A phenylalanine sits on a helix of the target, subunit F of the V-type ATP synthase from Chloroflexota, beside a run of nonpolar side chains bordered by charged ones. A 63-residue minibinder is modelled against this surface, with helix 1 lying across it and helix 2 alongside.

Target: MARITVITTSDLAPGFRLTGARVLVADDAARAERLLRQELEEGRPGIIALLEPFYHALPEDLLHRIQTEYEPLVMPLPDGLPGRGQIARRQRLAEMMRRVIGYSLTFRGEEA

Starting binder: NSFSEFGESGEDKIEKFKLIYKFLTVVKELLKMLRETKDKKEKKEIEKKIEELAEEFKEEFGN

The two are predicted to dock like this:
């Protein structure tokens, strides 16, 4: 029941595949929309995650459907973390992992 | 009854989906960081973190 599907670009797809999630590859918004529509036609319960630029490029009729029809749950993966510079981004990411998912990760040089 | 959108078993599934979203968000950001990083040492460090996180996700949520 908890099917996890990720619609992502070819350069990110190998990383998502390491998670064990089902990965559908789209390198443009038109293909991402077609894949999403196919998944919605199947109507499987679970999560469909897609990159935020693809989400915002969806036609209004489809956006309305996924925002009002909550099965499967369709969600955008954010296009960035708040903050500027690499050090701030690393610290933000490590804190997010610790606080939100209870996973303790540190980047080398965290005190610097 | 309309409090459960993800099935009848309830809160464990909802919390699991929220955690999945957060894991996937972190994985995406690590992958973007890897793409933007030029230094070989930093790239290897980021790759190792991605592999560790992905393995934890698979153990927690994989089939």
């Amino acid at each position: 029941m908890a099917r996890i599907t990720v619609i992502t670009t070819s350069d990110l797809a190998p990383g998502f595949r390491l998670t064990g999630a089902r990965v559908l590859v789209a390198d443009d918004a038109a293909r991402a929309e077609r894949l999403l529509r196919q998944e919605l036609e199947e109507g499987r319960p679970g999560i469909i995650a897609l990159l935020e630029p693809f989400y915002h490029a969806l036609p209004e009729d489809l956006l309305h459907r996924i925002q009002t029809e909550y099965e499967p749950l369709v969600m955008p993966l954010p296009d960035g973390l708040p903050g500027r510079g690499q050090i701030a981004r690393r610290q933000r990411l490590a804190e997010m992992m610790r606080r939100v998912i209870g996973y303790s990760l540190t980047f080398r040089g965290e005190e610097a | 009854n309309s409090f459960s959108e993800f099935g009848e078993s309830g809160e464990d599934k909802i919390e699991k989906f929220k955690l999945i979203y957060k894991f996937l968000t972190v994985v995406k950001e690590l992958l973007k960081m890897l793409r933007e990083t030029k230094d070989k040492k930093e790239k290897k460090e980021i790759e190792k973190k991605i592999e560790e996180l992905a393995e934890e996700f698979k153990e927690e949520f994989g089939n």

Every structure and outcome here is computed, and none has been checked by experiment. Each mutant carries replacements in the binder and is compared with the template, the best design so far.

## Mutant 1

What does Leu24Arg do in helix 1?

Result: Predicted affinity decreases sharply. Leucine lies against target Val6, Phe16 and Leu77, whereas the mutant has no reliable pose. These nonpolar neighbors probably cannot compensate for burying a charge.

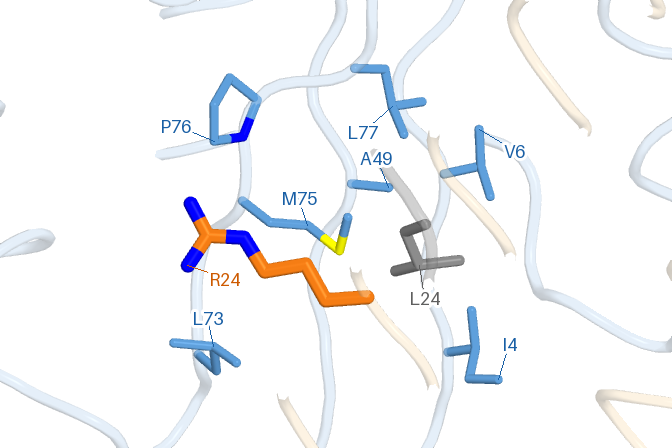
Leu24Arg near target Val6, Met75 and Leu77, with the old side chain gray, the new one orange and target residues blue. In every panel, a dashed line is a polar contact in that particular model; some don't hold up in repeat predictions, and the text doesn't count them.

## Mutant 2

How does the neighboring Thr25Glu fare?

Result: It is predicted to bind far more weakly. Threonine rests on target Pro78, and with glutamate the binder finds no dependable placement. A longer, charged side chain may fit poorly against the proline ring.

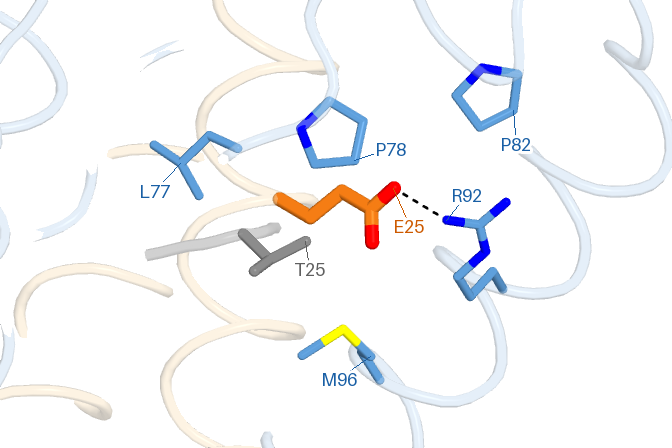
Thr25Glu beside target Leu77, Pro78 and Arg92.

## Mutant 3

What follows from Ala54Leu/Phe57Tyr in helix 2?

Result: Predicted affinity decreases greatly, and the pose becomes uncertain. In the template, Ala54 touches target Leu18 and Thr19, and Phe57 meets target Ile4 and Thr19. Crowding by leucine or burial of tyrosine's hydroxyl could be responsible.

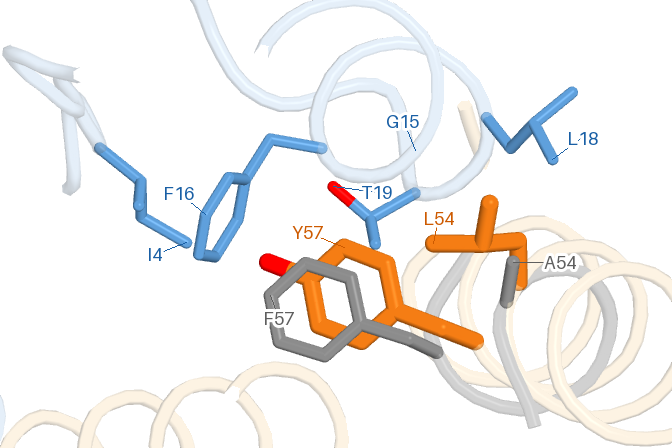
Ala54Leu/Phe57Tyr overlaid on the template's pose, near target Ile4, Leu18 and Thr19.

## Mutant 4

What about Leu19Phe/Glu42Ala, one in each helix?

Result: The mutant is predicted to bind much more weakly, with no trustworthy pose. Leu19 only grazes target Val100, while Glu42 forms a salt bridge with target Arg90 that alanine cannot make. Either that loss or the bulkier ring may matter.

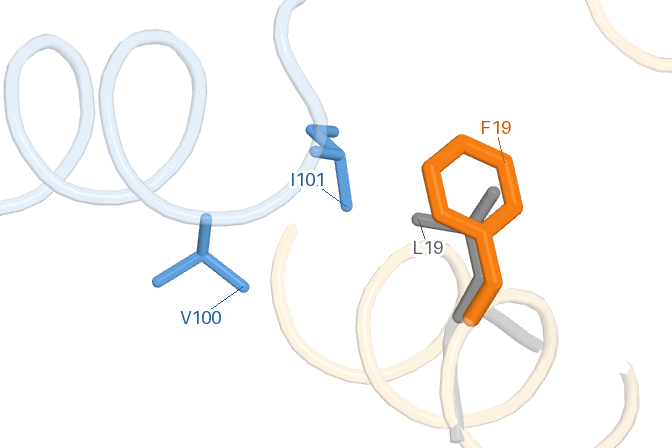
Leu19Phe superimposed on the template's pose, by target Val100 and Ile101.

## Mutant 5

Where does Lys13Met/Phe57Ile lead?

Result: Predicted affinity decreases steeply, and placement is unreliable. Lys13 has no lasting target contact, so suspicion falls on position 57, where branched isoleucine may not cover target Ile4 and Thr19 as the flat ring does.

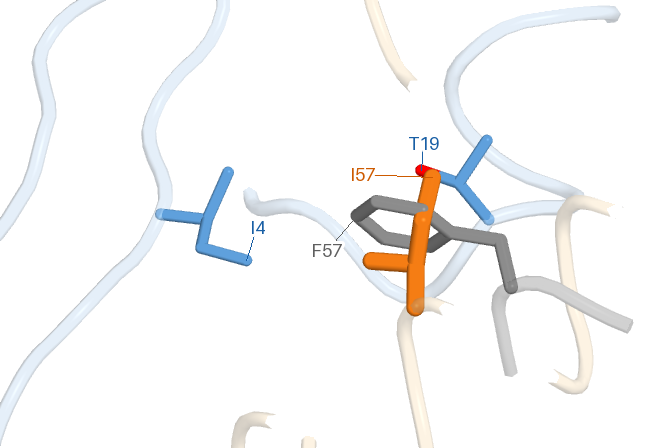
Phe57Ile next to target Ile4 and Thr19.

## Mutant 6

What happens with Lys32Ile/Glu52Ala, which removes a charge from each helix?

Result: Predicted affinity increases, and this mutant becomes the template. Lys32 gives up a salt bridge and a backbone hydrogen bond to target Asp79, and isoleucine merely brushes target Leu12. Position 52 loses a faint contact with target Leu105. The pose shifts, taking binder Met33 off target Arg90. These contacts do not explain the gain, though they suggest that this salt bridge is dispensable.

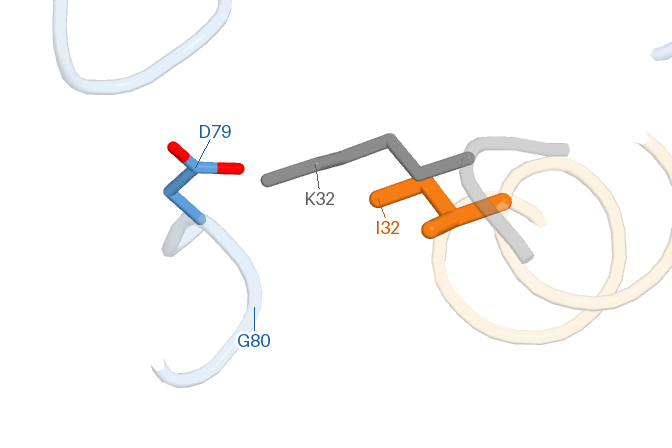
Lys32Ile by target Asp79 and Gly80.

## Mutant 7

How does Thr25Ser/Val27Leu affect helix 1?

Result: The pair is predicted to bind more tightly and is carried forward. Serine keeps threonine's contact with target Pro78, and Leu27 stays on target Phe16 but leaves Thr19. As the pose shifts, binder Lys16, Val26 and Lys28 gain packing on target Met1, Leu93 and Pro78, respectively. The helix may be better seated, but neither replacement can be credited alone.

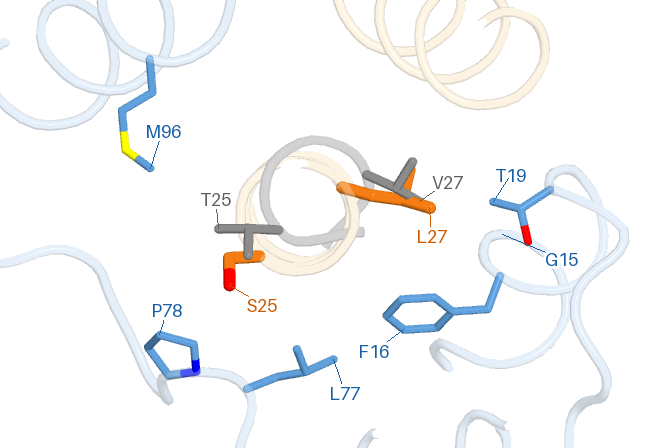
Thr25Ser/Val27Leu with target Phe16, Thr19 and Pro78.

## Mutant 8

What does Ile14Pro do, early in helix 1?

Result: Predicted affinity is essentially unchanged, so the template stays. Isoleucine has no steady partner here, and proline just reaches target Tyr70, while some packing elsewhere lapses. Proline usually disrupts helices but may be tolerated near the start of one.

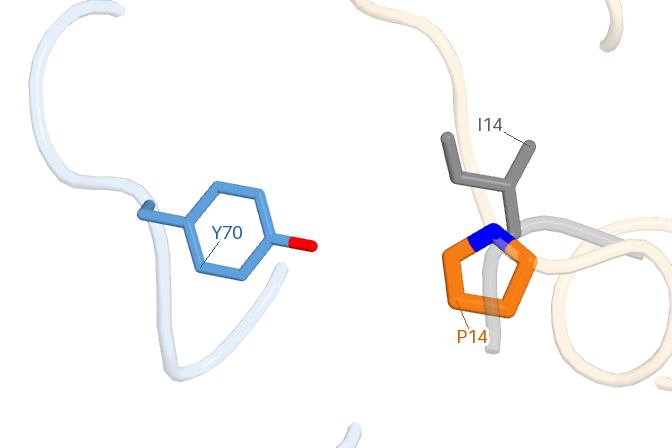
Ile14Pro near target Tyr70.

## Mutant 9

How does the binder respond to Leu30Arg/Phe57Gln?

Result: It is predicted to bind far more weakly, without a settled pose. Leu30 lies on target Leu93 and Met97, and Phe57 on target Ile4 and Thr19. Both replacements put polar groups where nonpolar packing was, so either could be at fault.

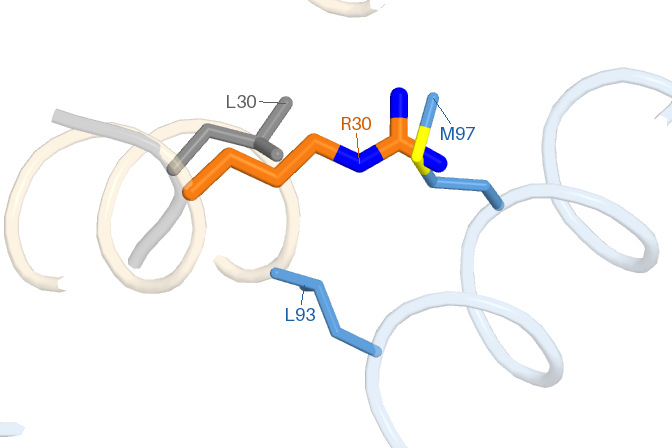
Leu30Arg laid onto the template's pose, facing target Leu93 and Met97.

## Mutant 10

What if Leu24Glu/Glu29Leu moves a charge along helix 1?

Result: Predicted affinity decreases drastically, and no credible pose remains. Glutamate enters leucine's site against target Val6, Phe16 and Leu77, while position 29 can no longer form its salt bridge with target Arg89. Together with Leu24Arg, this suggests that position 24 suits neither charge, although the second replacement may contribute.

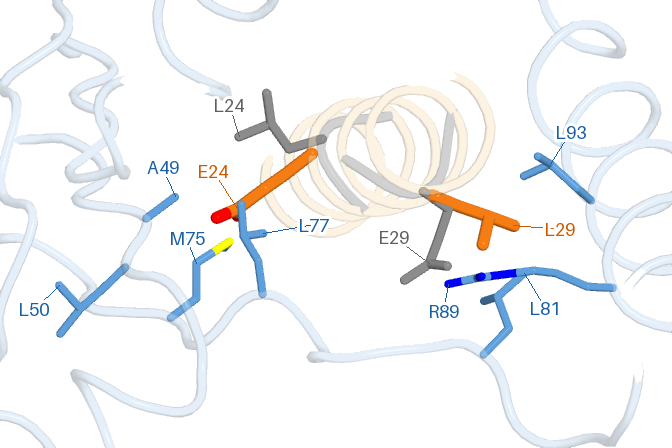
Leu24Glu/Glu29Leu overlaid on the template's pose, among target Leu77, Leu81 and Arg89.

## Mutant 11

What comes of Glu45Tyr/Ile50Leu in helix 2?

Result: Predicted affinity decreases. Unlike glutamate, Tyr45 reaches target Arg90 and Leu93, while position 50 loses its light touch on target Leu18. Binder Glu60 gains a salt bridge with target Arg108, but binder Glu29 loses its bridge to target Arg89, and Val26 leaves target Leu93. The new contacts apparently fail to repay those lost.

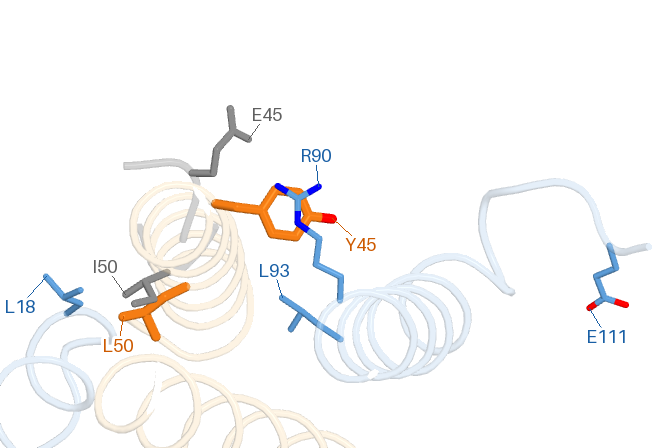
Glu45Tyr/Ile50Leu with target Leu18, Arg90 and Leu93.

## Mutant 12

What is the effect of Lys22Asn/Lys28Leu in helix 1?

Result: This mutant is predicted to bind more tightly and takes over as template. Leu28 retains lysine's packing on target Phe16, Leu51 and Leu77, but drops the hydrogen bond to Pro78's backbone and the salt bridge with Asp79. Leucine may fill this hollow without the cost of partly burying a charge. Position 22 skims target Val100 either way, and binder Glu15 gains a hydrogen bond to target Tyr103, so the cause is not isolated.

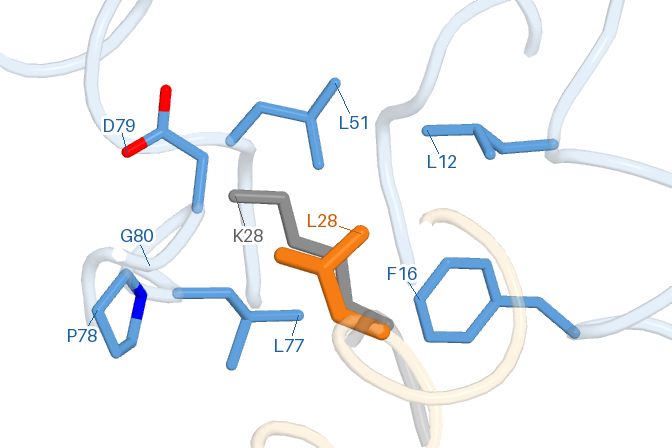
Lys28Leu amid target Phe16, Leu51, Leu77 and Asp79.

## Mutant 13

How does Phe6Lys/Leu31Ser, in the opening loop and helix 1, compare?

Result: Predicted affinity decreases. Position 6 holds no steady target contact before or after. Leu31 covers target Gly15 and Phe16, but serine reaches only Phe16, and in the shifted pose binder Leu24 leaves that ring. Serine is probably too small and polar to cover the patch.

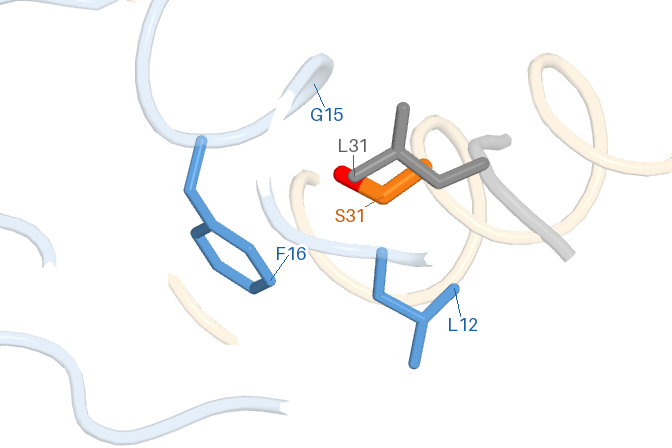
Leu31Ser opposite target Leu12, Gly15 and Phe16.

## Mutant 14

What does Phe23Lys do in helix 1?

Result: Predicted affinity increases, making this the new template. Phenylalanine rests on target Val100, whereas lysine has no steady contact. The pose shifts: binder Tyr21 gains target Leu93 and Met96, while binder Val26 leaves Met96 and contacts with target Tyr103 disappear. Removing the ring may let the helix settle in a way that uses Tyr21 more fully.

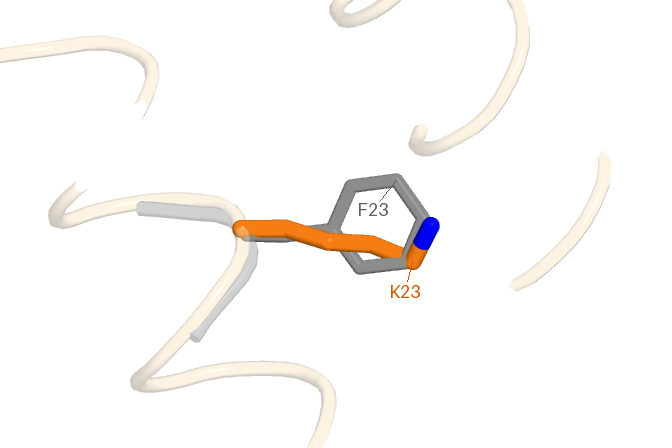
Phe23Lys with the old binder laid onto the new pose, and no target residue near enough to draw.

## Mutant 15

What happens when Glu29Arg/Ala54Lys adds positive charge to both helices?

Result: The binder is predicted to bind much more weakly, and its pose is doubtful. Glu29 pairs with target Arg89 and hydrogen-bonds to the backbone of target Gly85, so arginine may bring repulsion. Lysine may also crowd alanine's spot against target Leu18 and Thr19.

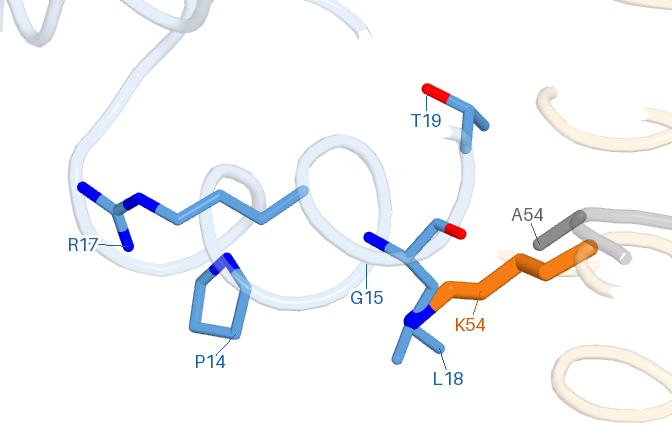
Ala54Lys superimposed on the template's pose, near target Arg17, Leu18 and Thr19.

## Mutant 16

Where does Gly10Trp/Tyr21Asp in helix 1 leave the design?

Result: Predicted affinity decreases sharply. Tyr21 spans target Met75, Leu77, Pro78, Leu93 and Met96, while aspartate keeps only Met75 in a shifted pose. Trp10 adds packing on target Tyr70 and Phe107 that glycine lacks, but this seemingly cannot offset a short acid in a broad nonpolar site.

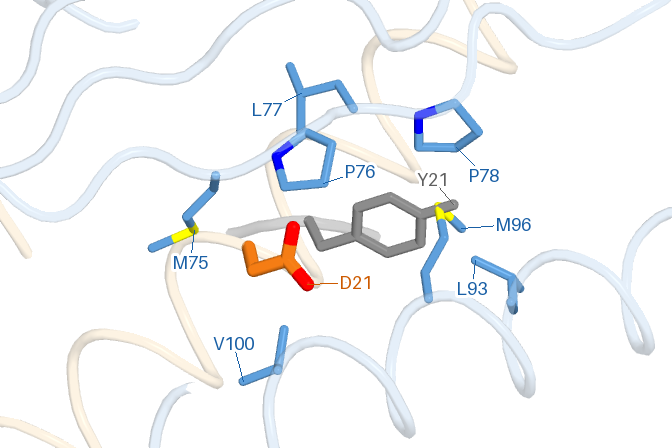
Tyr21Asp among target Met75, Pro78, Leu93 and Met96.

## Mutant 17

How does Val26Leu/Leu28His fare in helix 1?

Result: Predicted affinity holds about level, and the template is kept. Position 26 still only grazes target Arg89. With the pose shifted, His28 retains target Phe16 and Leu51, trades Leu77 for Asp79, and hydrogen-bonds to Pro78's backbone. That bond may balance the lost nonpolar packing.

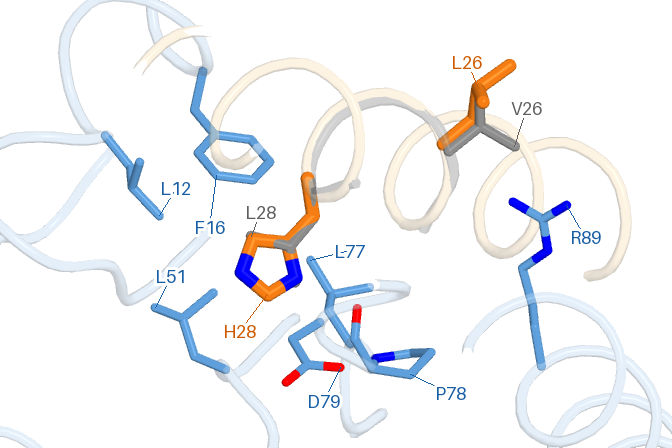
Val26Leu/Leu28His with target Phe16, Leu51, Pro78 and Arg89.

## Mutant 18

What follows from Leu31Ser/Phe57Thr, one in each helix?

Result: This pair is predicted to bind far more weakly. The pose shifts, Ser31 keeps only a faint hold on target Gly15 and Phe16, and Thr57 loses the ring's contacts with target Ile4 and Thr19. The drop exceeds that of mutant 13, hinting that Phe57 matters too, though the templates differ.

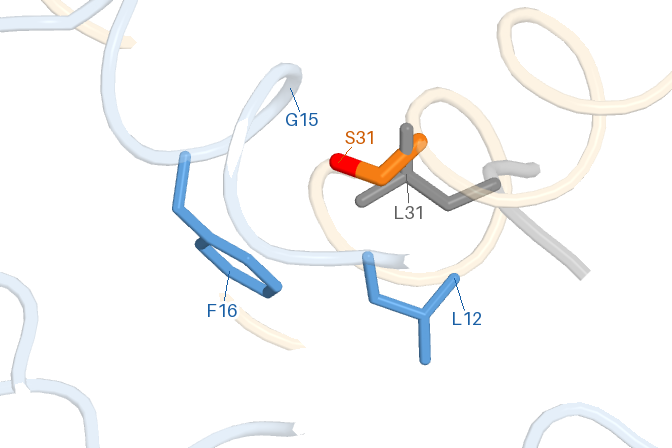
Leu31Ser beside target Leu12, Gly15 and Phe16.

## Mutant 19

What does Glu5Leu/Lys18Leu do in the opening loop and helix 1?

Result: Predicted affinity barely moves, and the template stands. Position 5 stays unengaged, while position 18 keeps target Leu93 and exchanges Met97 for Arg90 and Ala94. The shifted pose gives binder Phe17 more packing but breaks Glu29's bridge to target Arg89, so gains and losses may cancel.

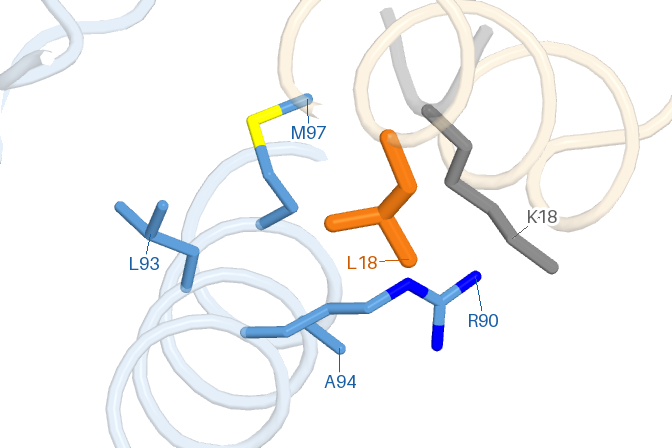
Lys18Leu near target Arg90, Leu93, Ala94 and Met97.

## What the predictions favor

The best design is mutant 14, which carries Lys22Asn/Phe23Lys/Thr25Ser/Val27Leu/Lys28Leu/Lys32Ile/Glu52Ala. It is predicted to bind far more tightly than the start, with a confidently modelled interface.

Final binder: NSFSEFGESGEDKIEKFKLIYNKLSVLLELLIMLRETKDKKEKKEIEKKIEALAEEFKEEFGN

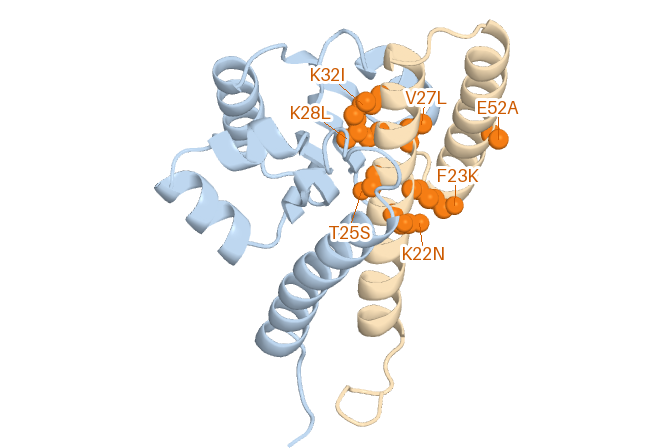
The final complex, with the target pale blue, the binder pale orange and side chains that differ from the start as orange spheres.

The predictions favor a nonpolar face on helix 1. Binder leucines 24, 27, 28 and 31 surround target Phe16, with histidine apparently tolerated at 28. Binder Tyr21 spreads from target Met75 and Pro78 to Leu93 and Met96, while binder Phe17 and Ile20 cover target Ile47. Position 25 suits a small side chain against target Pro78, and position 23 does better with lysine than phenylalanine.

On helix 2, the favored pair is small Ala54 and aromatic Phe57 around target Thr19, although neither is replaced alone. At the rim, binder Glu29 and Arg35 meet target Arg89 and Asp11, whereas salt bridges to target Asp79 appear unnecessary.

The predictions argue against charge at binder position 24 and glutamate at 25. Less directly, they argue against aspartate at 21, serine at 31, bulk at 54 and giving up the phenylalanine at 57.